Designing a minibinder against a gammaproteobacterial acyltransferase

The target, an acyltransferase from Gammaproteobacteria or possibly one domain of it: MTAIFPDVPFLMRLRGALYTLFVPKNKCGKNFQVSSNVVIKGVEYLFVGNDVYIGPNCVILLRNSLVLQDEVMIAPNCVIADGNHGLSGGSYRYAKGNNGPIFIGKGSWIAANCVILHTTKIGESTVIGAGSVISGDFKSNSIYVSHKPKKL

The starting binder: DEEDEEFYAALLALIQVLSQINKDGNKSTFSLSDELAKRVRELLVEEFGFTPEQAQSIVKKAKERLQ

Co-folded model of the target and the binder:
């Protein structure tokens, strides 16, 4: 039975190792693990520490920089985008917008279905709760949660 | 045997990574340099236990799929 073979440790380490071949050695730690169906565009802007994990179905779009310090864990279905589109002649399609660095501190956990936008700094040992859409600064040693659903 | 589940999984992993490194919209400029291809084969053999023949075949098949 070959069920779920894309996400076994062997394959996650293999994907991580392959990505790091395209990143300068001084920007990569050891044991980078990348789950199945992950998209990383702009790998030259990626900095990973040791033992970083990226969960399945994440989409990472880089034009500035992304720093994932040691033991950062990105849960499934997250989007990380360090840039956006501007407006030119009534259209966003080809217009350049803002971009800015994204930094995620050591040991932090980005829970499932999060969107991390440009110009975001997350401190060490910090949780971003599932379903969050964030930018800006988040303190170390903290747990941030999204709004609870409303009962009708 | 030589193209078992691990071989096929490694091939798919390599295709995934290479397709994302390629510049958008220009297949004629995609190439895996001889130096980078050698580094990929060395990685597959030294860290992941493939034979040199398997590693060469994985790289060759990935290049064919991305053309």
């Amino acid at each position: 039975m070959t069920a779920i073979f894309p996400d076994v440790p062997f394959l996650m380490r293999l994907r991580g190792a392959l990505y790091t071949l395209f990143v300068p050695k001084n920007k990569c730690g050891k044991n980078f693990q990348v789950s199945s169906n992950v998209v990383i565009k702009g790998v030259e802007y990626l900095f990973v520490g040791n033992d970083v994990y990226i969960g399945p179905n994440c989409v990472i779009l880089l034009r500035n920089s992304l720093v994932l310090q040691d033991e950062v864990m990105i849960a499934p279905n997250c989007v990380i985008a360090d840039g956006n589109h501007g407006l030119s002649g009534g259209s966003y399609r080809y217009a350049k917008g803002n971009n800015g660095p994204i930094f995620i501190g050591k040991g932090s956990w980005i829970a499932a279905n999060c969107v991390i936008l440009h110009t975001t700094k997350i401190g060490e040992s910090t949780v971003i709760g599932a379903g969050s859409v964030i930018s800006g600064d988040f303190k170390s040693n903290s747990i941030y949660v999204s709004h609870k659903p409303k009962k009708l | 045997d030589e193209e078992d589940e691990e071989f096929y999984a490694a091939l798919l992993a390599l295709i995934q990574v290479l397709s994302q490194i390629n510049k958008d919209g220009n297949k004629s400029t995609f190439s895996l340099s001889d130096e980078l291809a050698k580094r990929v084969r060395e990685l597959l053999v030294e860290e992941f236990g493939f034979t040199p023949e398997q590693a060469q075949s994985i790289v060759k098949k990935a290049k064919e799929r991305l053309q």

Every structure and change in binding described here is a computer prediction, not a laboratory measurement.

1. The first parent, meaning the best design so far, is the starting binder. Its Val17 rests against the target's Leu18, Tyr19 and Phe22, and its Phe48 against Phe10, Arg13, Leu14 and Ala17. Would passing over V17I/F48W mean missing a better binder? No, predicted binding falls sharply. The candidate finds no reliable placement on the target. Both side chains grow, so crowding is plausible, but either could be responsible.

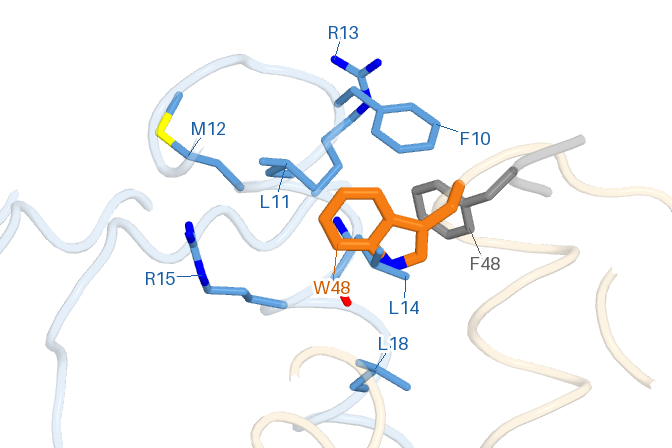
F48W, with the candidate laid onto the parent's pose near the target's Phe10, Arg13 and Leu14; old side chains are gray, new ones orange and target residues blue. Throughout, dashed lines are the polar contacts of just the one model drawn; only those that persist from model to model count as bonds in the text.

2. Is A13G/F48Y/F50L a gain-of-affinity combination? In the parent, Ala13 touches the target's Leu14, while Phe48 and Phe50 share the target's Phe10. No, predicted affinity drops steeply, and the binding position again becomes uncertain. Glycine may weaken the first helix while the other changes disturb the aromatic cluster, though their effects cannot be separated.

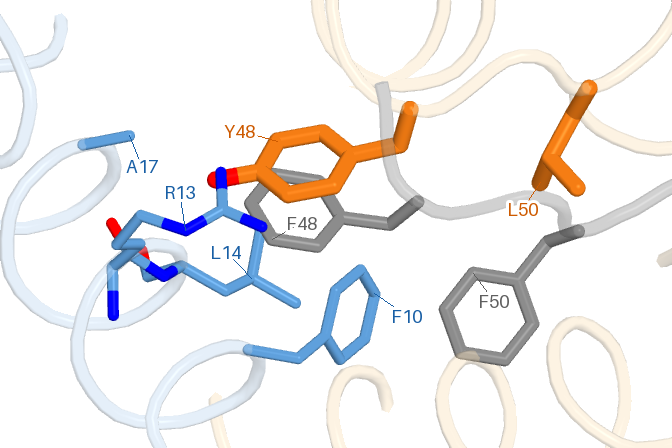
F48Y and F50L beside the target's Phe10, Arg13, Leu14 and Ala17.

3. The binder's Gln16 hydrogen-bonds to the backbone of the target's Val38, its Val17 lies on Leu18, Tyr19 and Phe22, and its Lys38 makes no lasting contact. Would Q16D/V17T/K38R tighten or loosen the grip? Loosen it, in the model. Asp16 bonds to the target's Thr2 instead, Thr17 loses Phe22, and Arg38 stays unengaged. The binder's Gln20 also loses hydrogen bonds to the target's Tyr19 and Val38. A polar threonine may suit this greasy spot poorly.

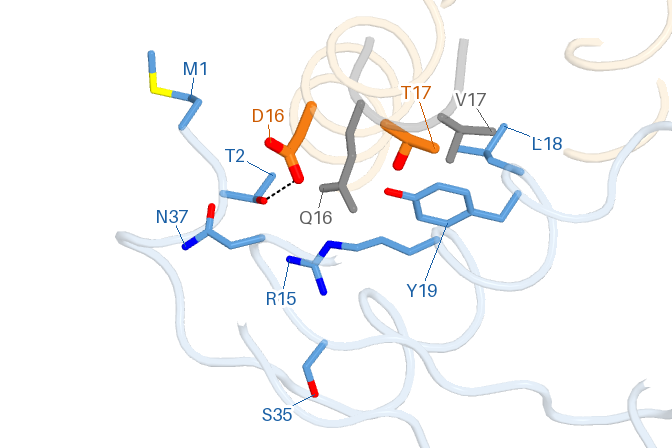
Q16D and V17T with the target's Thr2, Arg15, Leu18 and Tyr19.

4. Rank Q16D alone, which replaces the glutamine bonded to the target's Val38 backbone, against the parent: which binds more strongly? Neither; their predicted binding looks equivalent. Asp16 forms a salt bridge with the target's Arg15, perhaps trading one polar contact for another of similar worth. The parent stays, and the previous loss now seems to require V17T, K38R or both.

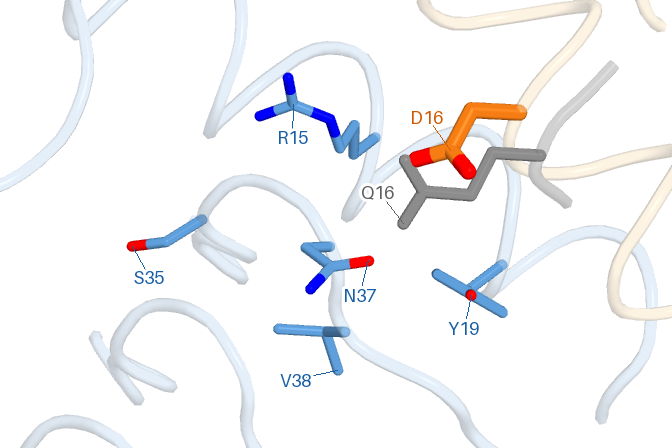
Q16D near the target's Arg15 and Val38.

5. Glu6, early in the binder's first helix, has no steady partner on the target. How does E6L change binding? It boosts predicted binding. Leu6 reaches the target's Phe10, and probably helps by covering more of that ring with a nonpolar side chain. E6L is carried forward in the new parent.

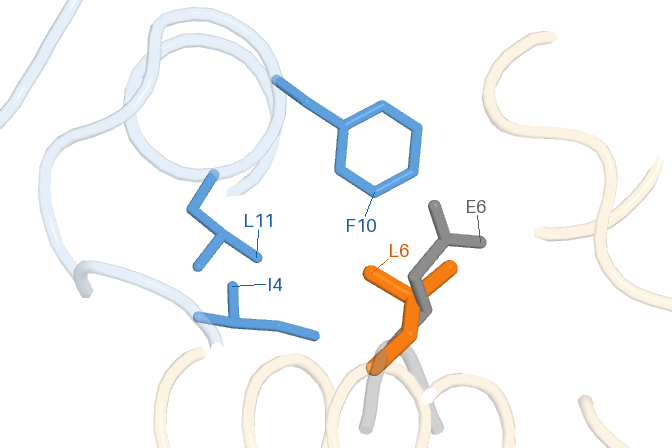
E6L beside the target's Ile4, Phe10 and Leu11.

6. Is Q16K/L18W/F48Y an improvement over the parent? It alters the binder's Gln16, bonded to the target's Val38; its Leu18, against Phe22; and its Phe48, among Phe10, Arg13, Leu14 and Ala17. No, it is predicted to be a long step backward, with no dependable bound arrangement. Lysine could be repelled by the target's Arg15, and either new ring could fit badly, but no single cause is established.

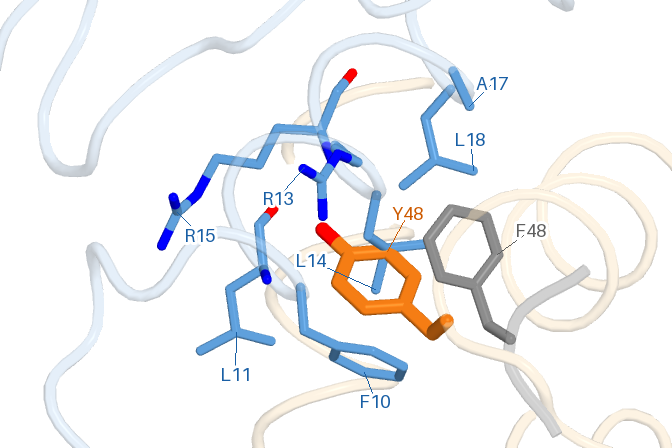
F48Y, with the candidate laid onto the parent's pose near the target's Phe10, Arg13, Leu14 and Ala17.

7. The binder's Ala13 only grazes the target's Leu14, Arg15 and Leu18. Would passing over A13V mean missing a better binder? Yes, it is expected to bind better, and it joins the parent. Val13 packs against Leu14 and Arg15, suggesting that alanine left room to fill. Elsewhere the binder's Asp24 engages the target's Lys41 and Gly42, while its Gln16 gives up the bond to Val38.

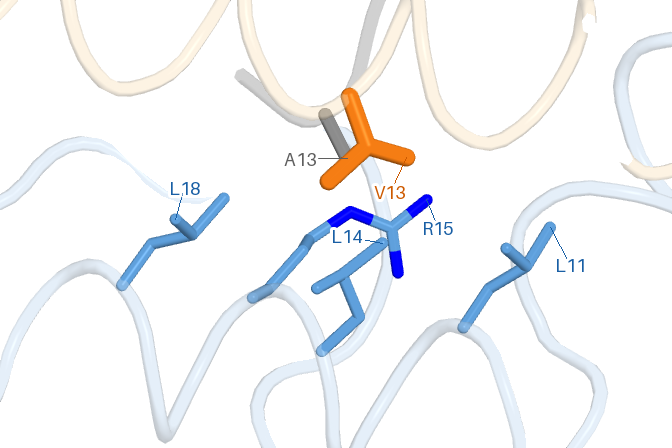
A13V among the target's Leu11, Leu14, Arg15 and Leu18.

8. The binder's Asp24 now touches the target's Lys41 and hydrogen-bonds to the Gly42 backbone, but sits near the like charge of Glu44. Is D24S a gain-of-affinity substitution? No, computed affinity is about the same, and the parent stays. Ser24 makes no stable contact. Relief from charge repulsion may offset the lost interactions.

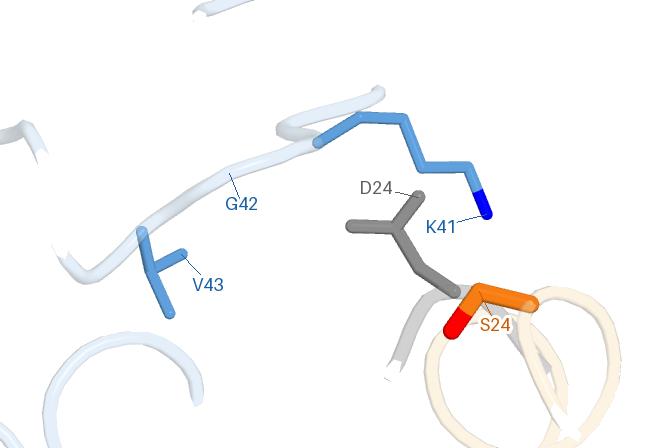
D24S near the target's Lys41, Gly42 and Val43.

9. Would D24Y/G25N tighten or loosen the grip? It replaces the same aspartate beside the target's Lys41, along with the binder's Gly25, which holds nothing steadily. Tighten it, by prediction, so both changes are kept. Tyr24 lies against the target's Val39 and Lys41. Asn25 hydrogen-bonds to the backbone of the target's Ile40, Gly42 and Val43, and packs against Val43. A broad ring and an amide plausibly complement this strand and turn, although their separate shares are unknown.

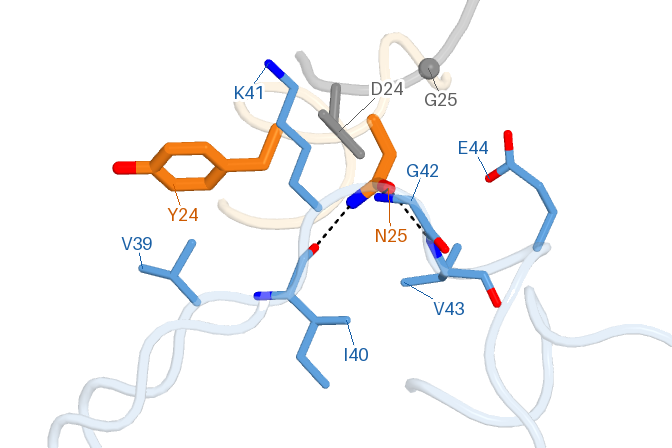
D24Y and G25N along the target's Val39 to Glu44.

10. The binder's Val17 currently nestles against the target's Arg15, Leu18 and Tyr19. Rank V17P against the parent: which binds more strongly? The parent, by a wide predicted margin. Pro17 keeps Leu18 and Tyr19 but loses Arg15, and the binder's Leu18, Ile21 and Tyr24 each lose a contact. Proline cannot donate a backbone hydrogen bond, so it probably distorts the helix carrying them.

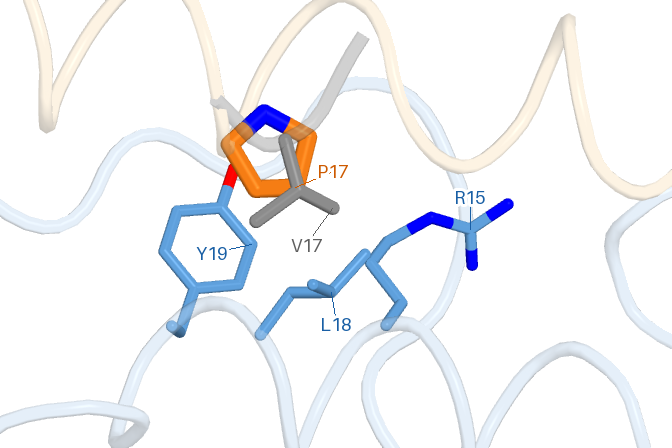
V17P facing the target's Arg15, Leu18 and Tyr19.

11. The binder's Leu36 meets the target's Phe22, and its Phe50 meets Phe10. How does L36H/F50I change binding? It severely erodes modelled binding. His36 still touches Phe22, but the binder's Leu18 and Ile21 no longer do, and Ile50 leaves the target. A polar ring in the nonpolar cluster, the missing aromatic contact, or both could explain the loss.

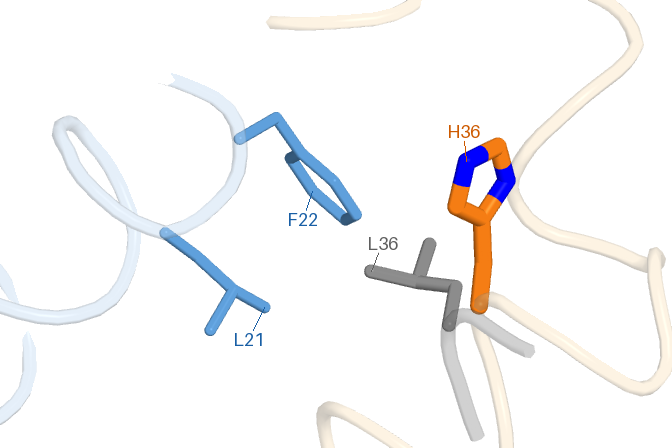
L36H beside the target's Leu21 and Phe22.

12. Val40, in the binder's second helix, packs against the target's Leu18. Is V40T an improvement over the parent? No, it is a predicted step backward. Thr40 only brushes the target's Leu18 and Leu21. Threonine has nearly the shape of valine, so the likely cost is a hydroxyl where a methyl suited the oily surroundings.

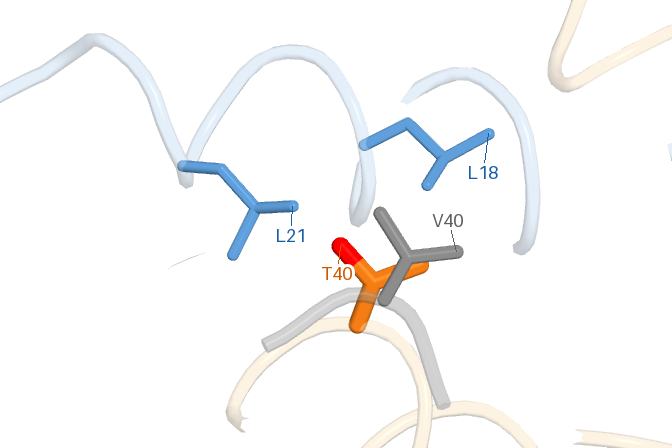
V40T next to the target's Leu18 and Leu21.

13. The binder's Leu14 contacts the target's Leu18, its Thr29 contacts Phe22, and its Leu43 contacts Ala17 and Leu18. Would passing over L14A/T29N/L43Y mean missing a better binder? No, expected binding declines greatly. Ala14 scarcely reaches the target's Leu18, Asn29 disengages, and Tyr43 exchanges that leucine for the target's Leu21. Uncovering the target's Leu18 from both helices is a plausible cause, though no change is tested alone.

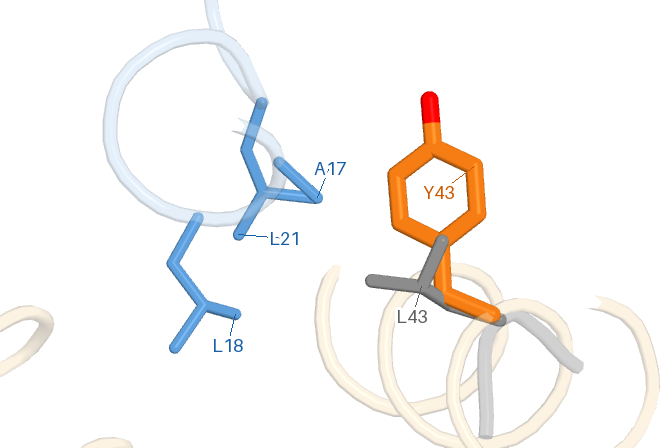
L43Y by the target's Ala17, Leu18 and Leu21.

14. Is E5R/N25V a gain-of-affinity pair? The binder's Glu5 has no regular partner, while its Asn25 bonds to the target's backbone at Ile40, Gly42 and Val43. No, it reduces predicted affinity. Arg5 picks up the target's Met1, but Val25 holds nothing, and the binder's Leu18 and Ile21 slip off Phe22. Valine's side chain cannot hydrogen-bond, which makes losing the amide the likelier explanation.

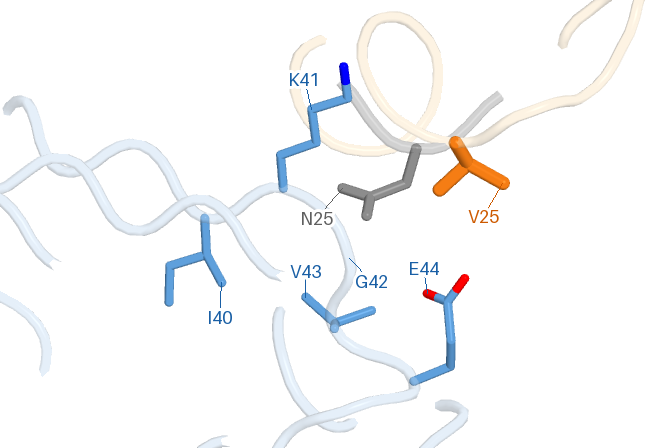
N25V beside the target's Ile40 to Glu44.

15. The binder's Ala10 skims the target's Leu14, its Ile21 touches Tyr19, Phe22 and Val43, and its Leu36 touches Phe22. Would A10S/I21L/L36A tighten or loosen the grip? Tighten it, in the model, and all three changes are kept. Ser10 lightly touches the target's Phe10, Leu11 and Leu14, Leu21 retains only Tyr19, and Ala36 still meets Phe22. The binder's Arg39 gains Phe22, while its Leu18 and Val40 lose contacts. These shifts do not readily explain the gain.

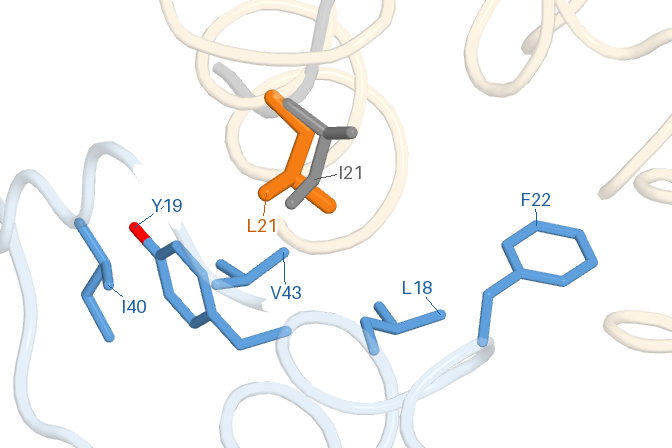
I21L among the target's Tyr19, Phe22 and Val43.

16. The binder's Leu44 hardly reaches the target's Leu14, and its Phe48 sits among Phe10, Arg13, Leu14 and Ala17. Rank L44F/F48Y against the parent: which binds more strongly? The parent is predicted to. Phe44 does pack against Leu14, and Tyr48 hydrogen-bonds to the backbone of Arg13 and Leu14. However, the binder's Phe50 loses the target's Phe10, and its Gln20 loses the bond to Val38. The added bulk may displace established contacts.

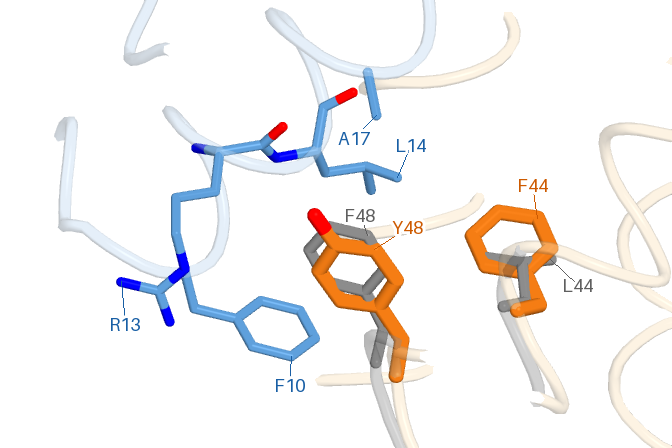
L44F and F48Y against the target's Phe10, Arg13, Leu14 and Ala17.

The best design overall is candidate 15, carrying E6L/A10S/A13V/I21L/D24Y/G25N/L36A. It has a confidently modelled interface and is predicted to bind far better than the starting binder.

Its sequence: DEEDELFYASLLVLIQVLSQLNKYNNKSTFSLSDEAAKRVRELLVEEFGFTPEQAQSIVKKAKERLQ

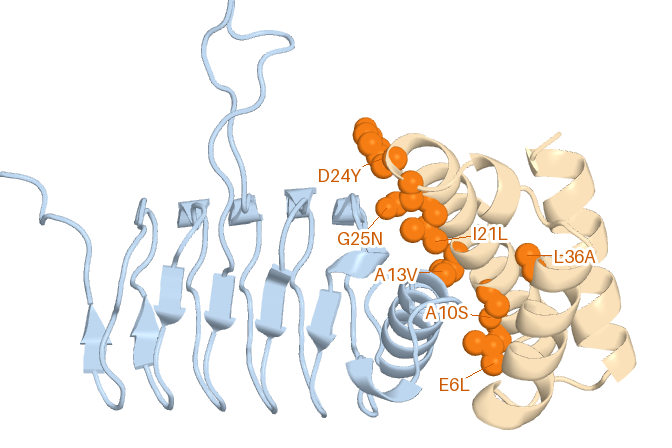
The final complex, with the target pale blue, the binder pale orange and side chains that differ from the start as orange spheres.

The predictions favor nonpolar cover along the target's helix from Phe10 to Tyr19. The binder's Leu6, Phe48 and Phe50 gather around Phe10, its Val13 fills space by Leu14 and Arg15, and its Leu14, Val17 and Leu43 cover the target's Leu18. The target's Phe22 accepts a mixed rim, including the binder's Phe30, Ala36 and Arg39.

Along the target's Val38 to Val43, the predictions favor amides that can bond to backbone, at binder positions 20 and 25, with tyrosine at 24. Binder position 16 is more forgiving, since aspartate serves about as well as glutamine.

The clearest things to avoid in the binder are proline at 17 and polar threonine at 40. Every candidate replacing its Phe48 or Phe50, or putting another residue at 17, also has weaker predicted binding, though apart from V17P those changes always come with others.